# Side-chain preferences of a helical surface on a clostridial carbohydrate diacid regulator

A lone methionine lies among the leucine, isoleucines and valines of a helical surface on the carbohydrate diacid regulator from Clostridium, with polar and charged residues around them. This surface was the target for an 82-residue minibinder.

Target sequence: MEVLSSELAKGIVDRTMGVVSHNINIMNEQGTIIASGDKSRIGNIHEGAIIALQRKSEFIVDENESEKLKGVLPGINLVIEFKNRVVGVIGVTGRPEEVSQYGKLIKSTAEMIIEQEHIIRGVRVE

Starting binder sequence: MSKLKATKVTRRFFVNFLDIAEDDSVEEVEELLDLHIEIVKEYPELYRFFKKMKRAYLRLAKKNGKVSREELEEELEKILEE

Predicted structure:
């Protein structure tokens, strides 16, 4: 089931990009970017998201690590959870020490939005 | 008439927010709360929730000059019960 739709992800990114100076990416369960402040990246695989999905946990990319991964800028990649399942990844571009606390709160706020959408639309996750 | 339940996600947000509020300046915390209010503005239950959080935080900061983690945690729990 698609819990984190492209439409929902776009709404989150658009509202967040209206107030933060850091680029935001949202990736689906396959690591594909489905929403971004940089629209040219939508549809690309994000290698940092793949690692976060495999670990089912955050993956931090400092400047040294970004040089080892194709198409990945420094930042933090946080899994998005719904009912104890990983349903996607949110990525915040920037120096990890500057964006880490932002990322954790934005992740939880995105998860609260997903919970509200589930209530409103009656989406089930089995 | 708030139906925002105390979910696992809400409580994880509280833990992270309490950590930030303990370490950061009042101005930085207010900016962070304003960011989240904007993100959720199309979701009335969440919008109201974050507005209450901002008001509670600023009231405690004004009262004491700094915000006790314990006092803030108590206020956040009250918001979930409203």
């Amino acid at each position: 089931m698609e819990v984190l739709s492209s439409e929902l992800a776009k709404g989150i990114v658009d509202r967040t990009m209206g107030v933060v100076s850091h680029n935001i990416n949202i990736m689906n369960e396959q690591g594909t970017i489905i929403a971004s402040g940089d629209k040219s990246r939508i549809g690309n695989i994000h290698e940092g998201a793949i690692i976060a999905l495999q670990r089912k946990s955050e993956f931090i990319v400092d400047e040294n690590e970004s040089e080892k991964l194709k198409g990945v800028l420094p930042g933090i990649n946080l899994v998005i959870e719904f009912k104890n399942r990983v349903v996607g990844v949110i990525g915040v571009t920037g120096r990890p020490e500057e964006v880490s606390q932002y990322g954790k709160l934005i992740k939880s706020t995105a998860e609260m939005i997903i919970e509200q959408e589930h209530i409103i639309r009656g989406v089930r996750v089995e | 008439m708030s139906k925002l339940k105390a979910t696992k996600v809400t409580r994880r947000f509280f833990v992270n927010f309490l950590d930030i509020a303990e370490d950061d300046s009042v101005e930085e915390v207010e900016e962070l709360l304003d960011l989240h209010i904007e993100i959720v503005k199309e979701y009335p239950e969440l919008y109201r929730f974050f507005k209450k959080m901002k008001r509670a935080y600023l009231r405690l900061a004004k009262k004491n000059g700094k915000v006790s983690r314990e006092e803030l945690e108590e206020e956040l729990e009250k918001i979930l019960e409203e």

All structures and binding outcomes described here were computed, and none was measured experimentally. In each round, a script made substitutions in the best binder so far, called the template, and the variant was compared with it.

## Round 1: F13Y, I39R and L46M

In the starting binder, F13 rested on target L105, S108 and M112, and L46 on target M112, I113 and Q116. Binder I39 touched target T16 and T109 and made a backbone hydrogen bond to R15. Replacing all three was predicted to weaken binding greatly. The variant could not be placed reliably. A bulky positive charge near target R15 was a plausible cause, though untested alone.

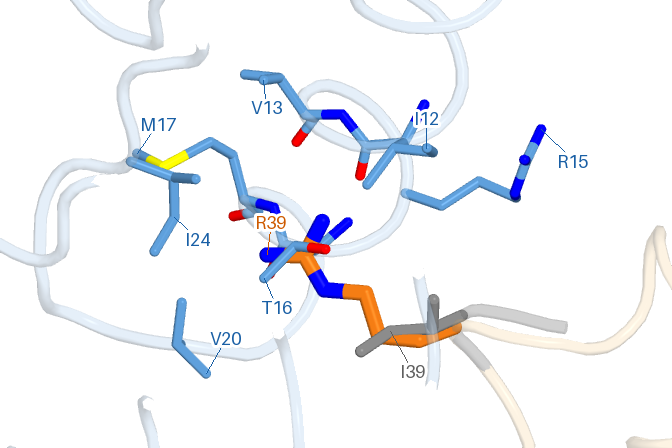
I39R near target I12, R15 and T16, with the variant overlaid on the earlier pose (old side chain gray, new orange, target blue). The close-ups each come from a single predicted structure, whose polar contacts are dashed; some don't hold up in repeat predictions, and the text doesn't count them.

## Round 2: V9P and F13Y

Binder V9 and F13, both in the first helix, shared target S108 and M112, with V9 also reaching E111. Expected affinity was essentially unchanged, and the template stayed. Proline lost S108, while tyrosine kept the phenylalanine's partners. This tolerance pointed to I39R or L46M as the likelier trouble in round 1.

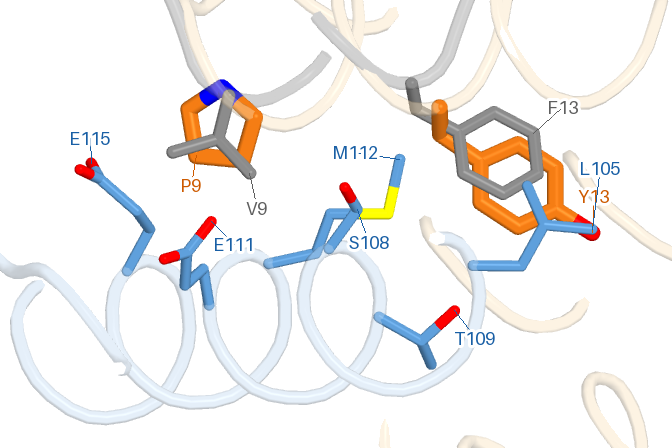
V9P and F13Y beside target L105, S108, E111 and M112.

## Round 3: I20M

Further along that helix, I20 lay against target Q101 and L105. Methionine left predicted binding about the same and was not kept. It touched only Q101, suggesting that the L105 contact here was dispensable.

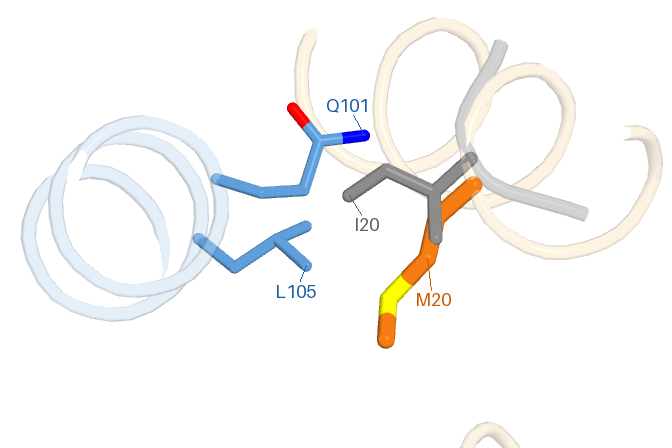
I20M beside target Q101 and L105.

## Round 4: D24T, E45P and F49Y

Binder D24, in a loop, had no persistent partner, while E45 and F49 in the third helix grazed target Q116 and M112, respectively. By the model, the variant was about as likely to bind, so the template stood. P45 settled against Q116, and neither T24 nor Y49 held a contact, as might be expected at the margins of an interface.

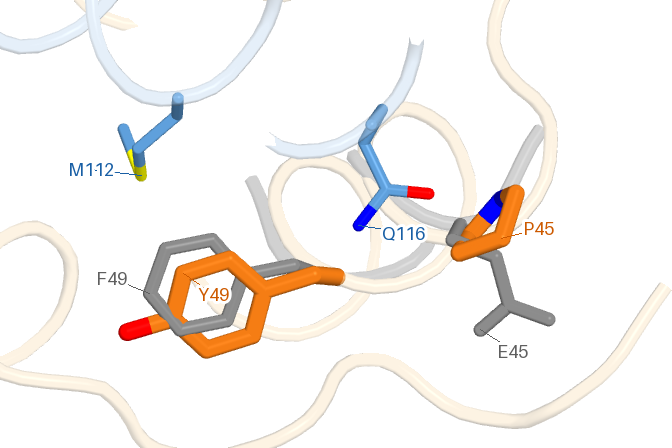
E45P and F49Y near target Q116 and M112.

## Round 5: H36L

H36, in the binder's second helix, leaned on target L105 and I106 and hydrogen-bonded to T109. Leucine was predicted to strengthen binding, and this variant became the template. L36 only brushed T109, so new contacts did not explain the gain. Possibly the hydrogen bond had not repaid the cost of removing a polar ring from water.

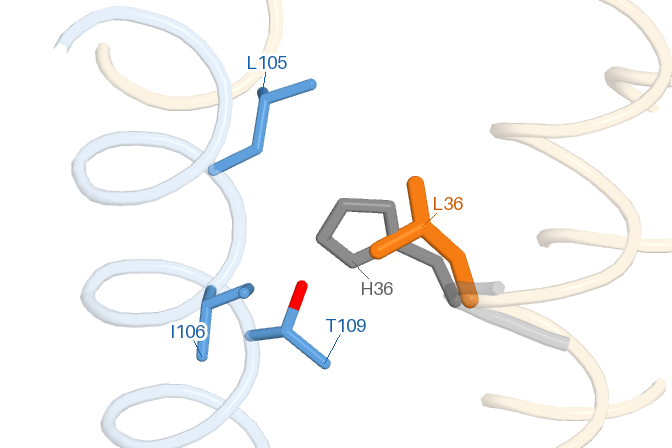
H36L beside target L105, I106 and T109.

## Round 6: E42G

The binder's loop residue E42 formed a salt bridge with target R15. Glycine made no appreciable difference to expected affinity and was not adopted. The bridge disappeared, implying that it had contributed little, as is common for charge pairs exposed to water.

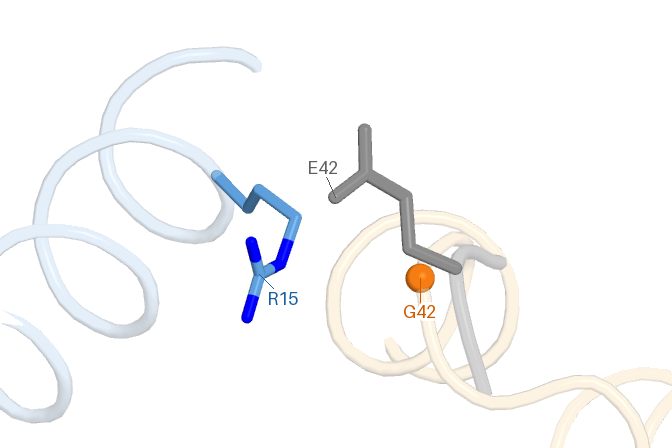
E42G near target R15.

## Round 7: L4V and V9R

Binder L4 had no regular contact, whereas V9 now touched target E111, M112 and E115. The pair was expected to enhance affinity, and both substitutions entered the template. R9 lay along E111 and formed a salt bridge with E115, while V4 remained unengaged. Charge pairing was an attractive explanation, but the arginine was not tested alone.

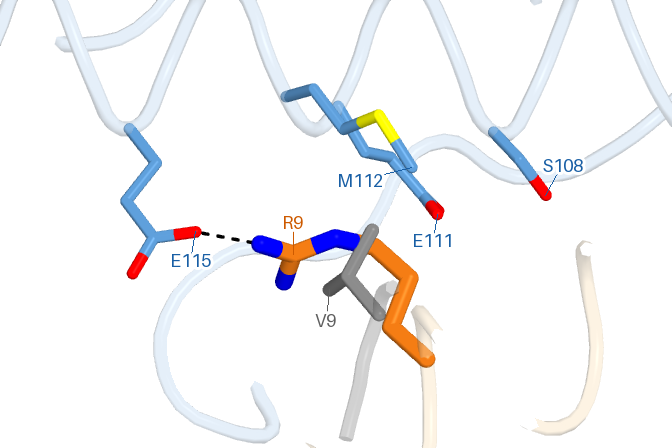
V9R beside target E111, M112 and E115.

## Round 8: R9V and I20V

This round removed the arginine paired with target E115 and shortened binder I20, which met target Q101, Y102 and L105. Predicted binding hardly moved, and the template was retained. V9 touched S108, E111 and E115, and V20 only Q101. Either the salt bridge mattered little or the two changes offset each other.

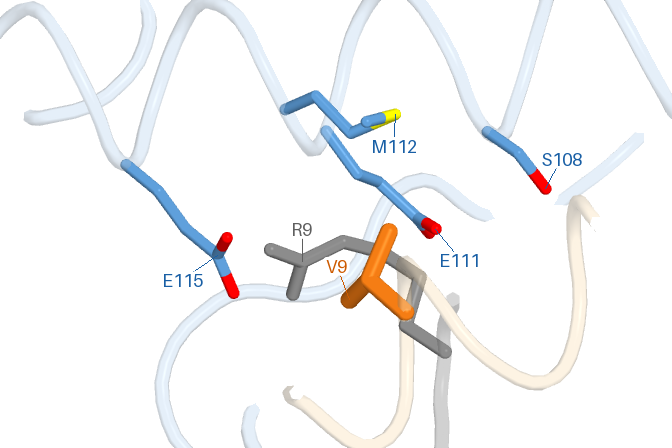
R9V beside target S108, E111 and E115.

## Round 9: L36H

Binder L36, by now resting on target L105, was returned to histidine. The model rated this variant far less likely to bind. Histidine hydrogen-bonded to T109 and the L105 backbone, while binder D24 lost a hydrogen bond it had acquired to target Y102. As in round 5, the nonpolar side chain apparently suited this spot better despite forming no hydrogen bonds.

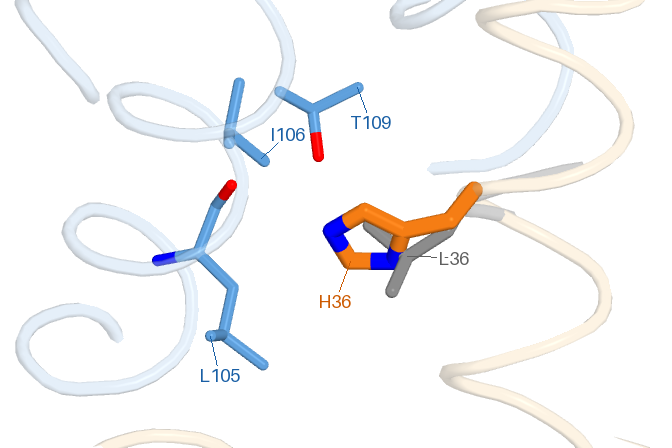
L36H beside target L105, I106 and T109.

## Round 10: S2Q, L46I and F50D

Binder S2 skimmed target Q116 and I119, L46 covered M112, I113 and Q116, and F50 touched T109. A large drop in affinity was expected from the three substitutions. I46 kept its partners and Q2 still grazed I119, but D50 held no contact. Exchanging an aromatic ring for a charge may have disturbed the interface or the binder's own packing, although the effects could not be separated.

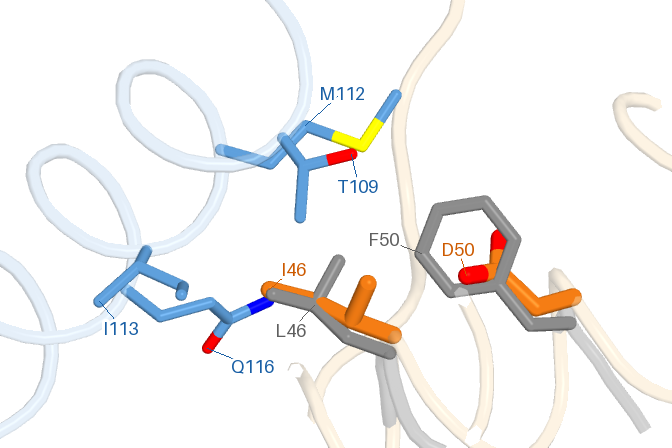
L46I and F50D near target T109, M112, I113 and Q116.

## Round 11: F17M and L32Y

Binder F17 and L32 both bore on target L105, with L32 also meeting Y102. Together, the substitutions were predicted to weaken binding severely. M17 scarcely reached L105, Y32 traded Y102 for Q101, and binder F13 lost L105. Disrupted packing around that target leucine was a likely reason.

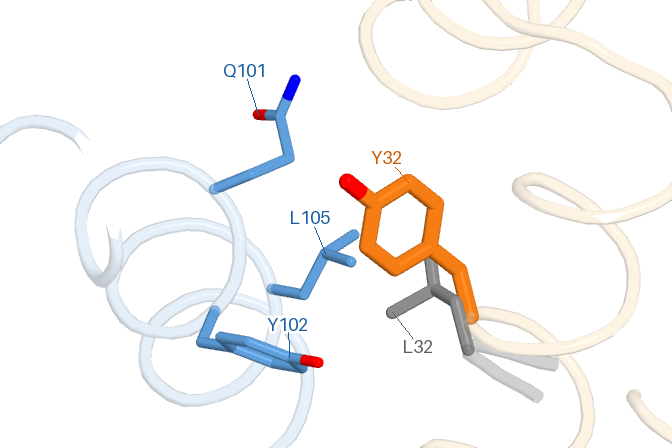
L32Y beside target Q101, Y102 and L105.

## Round 12: Y43K and F50Y

The binder's loop residue Y43 lay on target I113 and E117 and hydrogen-bonded to the latter, while F50 touched T109. This variant was less likely to bind, by the model. K43 formed a salt bridge with E117 but left I113, and Y50 added a hydrogen bond to T109. The polar gains seemingly could not offset the lost cover on I113 and loosened contacts with target R15 and T16.

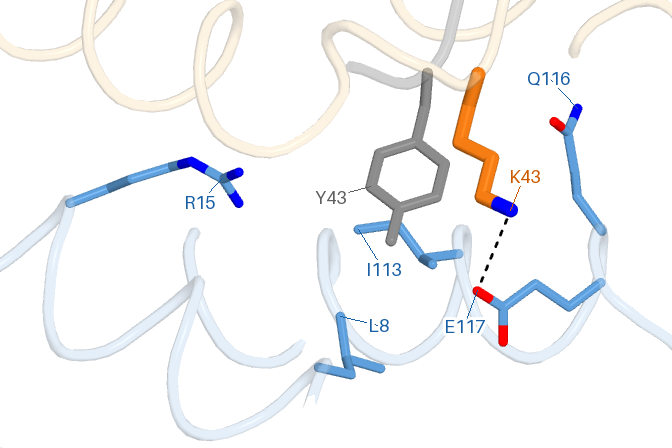
Y43K near target R15, I113 and E117.

## Round 13: F13P and I39L

Binder F13 still spanned target L105, S108 and M112, and I39 met R15, T16 and T109. The two changes were expected to reduce affinity sharply. P13 lost L105, and L39 touched I12 and T109 without the backbone bond to R15. Proline both removes the ring and strains a helix, making it a strong suspect, though I39L may have contributed.

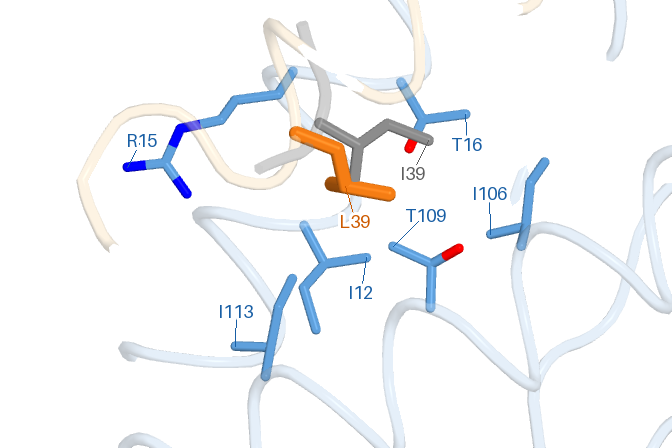
I39L among target I12, R15, T16 and T109.

## Round 14: N16D, E28K and L35A

Binder N16 touched target K104, E28 grazed Y102, and L35 sat among T16, V19, V20 and I106. The combination was predicted to strengthen binding, and all three substitutions passed into the template. D16 stayed against the positively charged K104, while K28 touched V19 and Y102 and hydrogen-bonded to the V19 backbone. A35 made only faint contacts, but binder E31 and L32 gained V19. The smaller side chain may have let the second helix reseat, although no substitution could be credited individually.

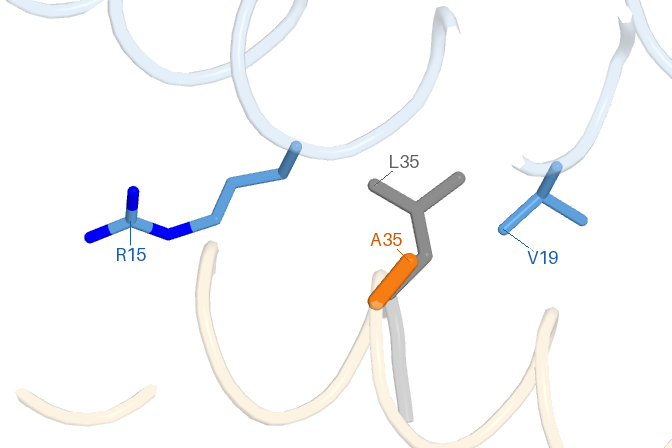
L35A near target R15 and V19, with the old binder overlaid on the new pose.

## Round 15: D23N and F50L

Binder D23 lightly touched target Q101, and F50 remained on T109. The variant was neither more nor less likely to bind, by the model, and was set aside. Neither new residue held a contact. The T109 contact thus seemed dispensable, at least with position 50 still nonpolar.

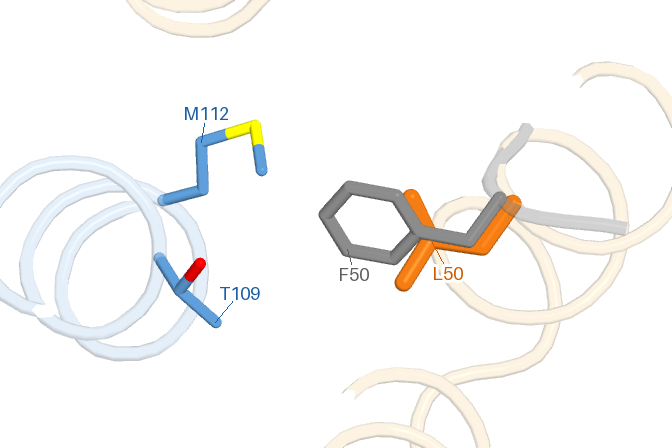
F50L near target T109 and M112.

## Round 16: D23N

The binder aspartate that skimmed target Q101 was next replaced alone. Expected affinity stayed level, and the template was unchanged. N23 had no lasting partner, suggesting that this charge was unimportant and had masked no large effect of F50L.

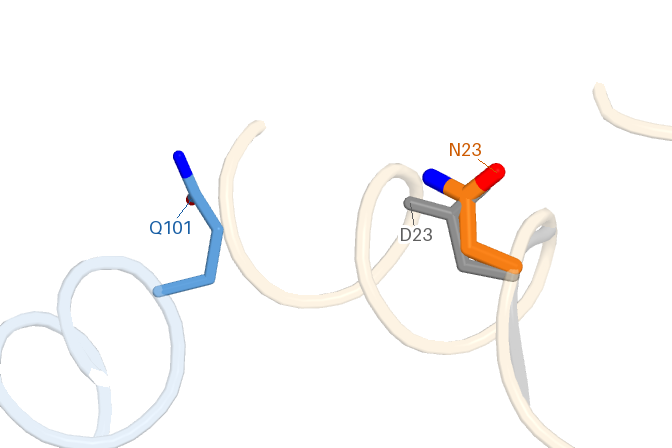
D23N near target Q101.

## Round 17: R9V and I20V

The substitutions of round 8 were repeated on the newer template, where R9 formed salt bridges with target E111 and E115, and I20 touched Q101, Y102 and L105. This time they were expected to enhance affinity, and both were carried forward. V9 reached M112 as well as both glutamates, V20 kept Q101 and L105, and binder T7 gained a hydrogen bond to E115. The changes of round 14 had perhaps produced a fit that favored compact side chains.

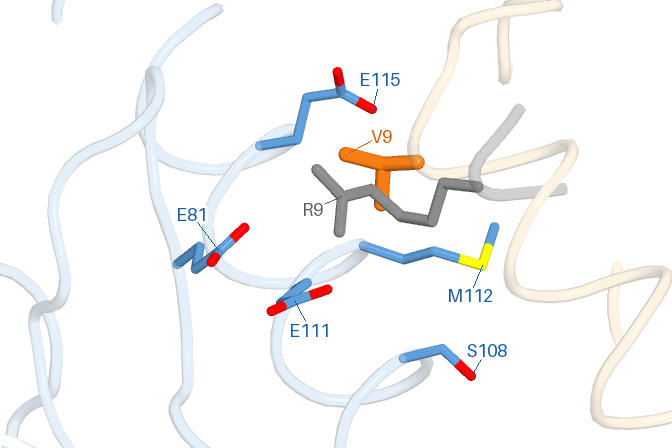
R9V beside target E111, M112 and E115.

## Round 18: L36H and E38A

Binder L36 rested on target L105 and T109, and E38 on R15. Replacing them was predicted to weaken binding. Histidine again hydrogen-bonded to T109, while A38 hardly reached R15. The result agreed with the earlier preference for leucine, though E38A may have shared responsibility.

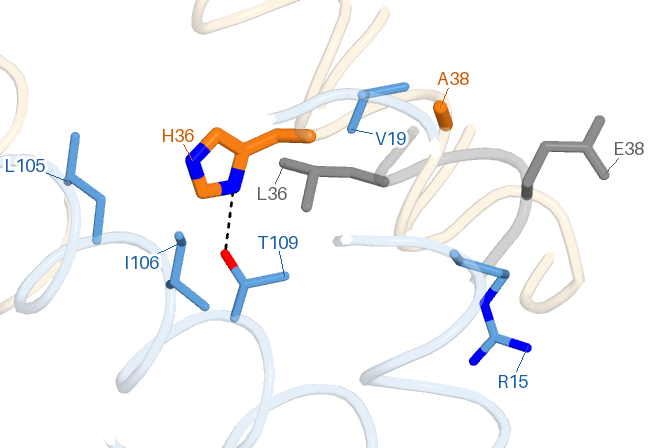
L36H and E38A near target R15, L105 and T109.

## Round 19: L32I, E45A and V67P

Binder L32 touched target V19 and Y102, E45 brushed Q116, and V67 sat in a loop with no steady partner. Predicted binding was much the same, so the template stood. I32 kept Y102 but lost V19, as did binder K28 and E31, suggesting some latitude at this edge.

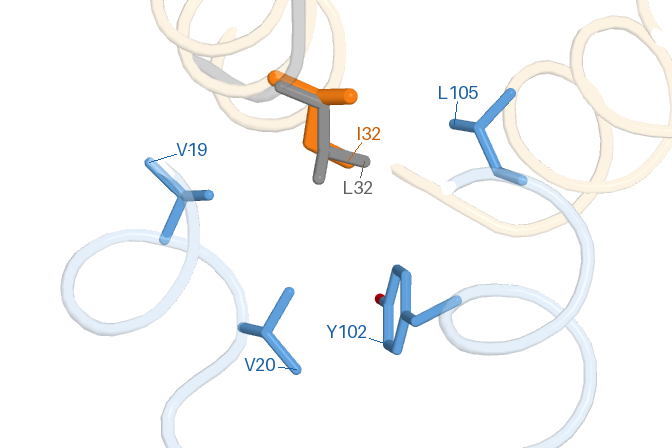
L32I near target V19 and Y102.

## The resulting design and the target's preferences

The best design came from round 17 and differed from the start by L4V, N16D, I20V, E28K, L35A and H36L. Its interface was modelled with confidence, and it was predicted to bind far more strongly than the starting binder.

Final binder sequence: MSKVKATKVTRRFFVDFLDVAEDDSVEKVEELLDALIEIVKEYPELYRFFKKMKRAYLRLAKKNGKVSREELEEELEKILEE

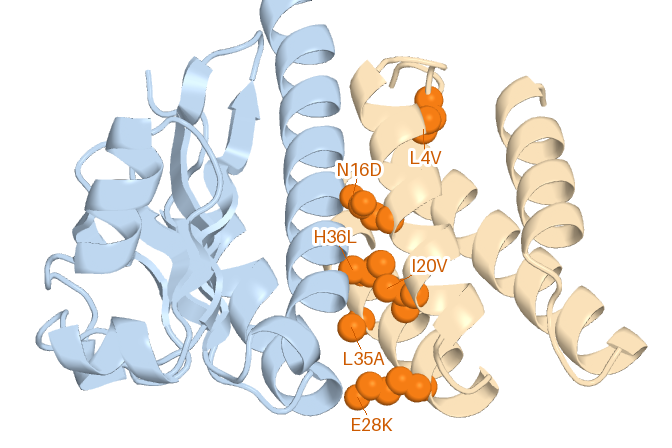
The final complex, with the target pale blue, the binder pale orange and side chains that differ from the start shown as orange spheres.

The predictions favored nonpolar cover over target L105, T109, M112 and I113. The clearest preference, isolated in both directions, was for leucine over histidine at binder position 36. The other central contacts came from an aromatic ring at 13, isoleucine at 39, valine at 40, tyrosine at 43 and leucine at 46, although these were never varied singly. Position 50 accepted phenylalanine or leucine, and position 32 leucine or isoleucine.

Around this center, the model favored valines at binder positions 9 and 20, but only once D16, K28 and A35 were present. That trio placed an acid near target K104, a lysine against the V19 backbone and a small side chain near R15. Binder positions 23, 42 and 45 tolerated change.

Besides histidine at 36, the predictions argued for avoiding proline at 13, tyrosine at 32 and charges at 39, 43 or 50, with the caveat that each appeared only alongside other substitutions. Added hydrogen bonds and salt bridges were an unreliable guide to predicted affinity, particularly where they replaced nonpolar packing.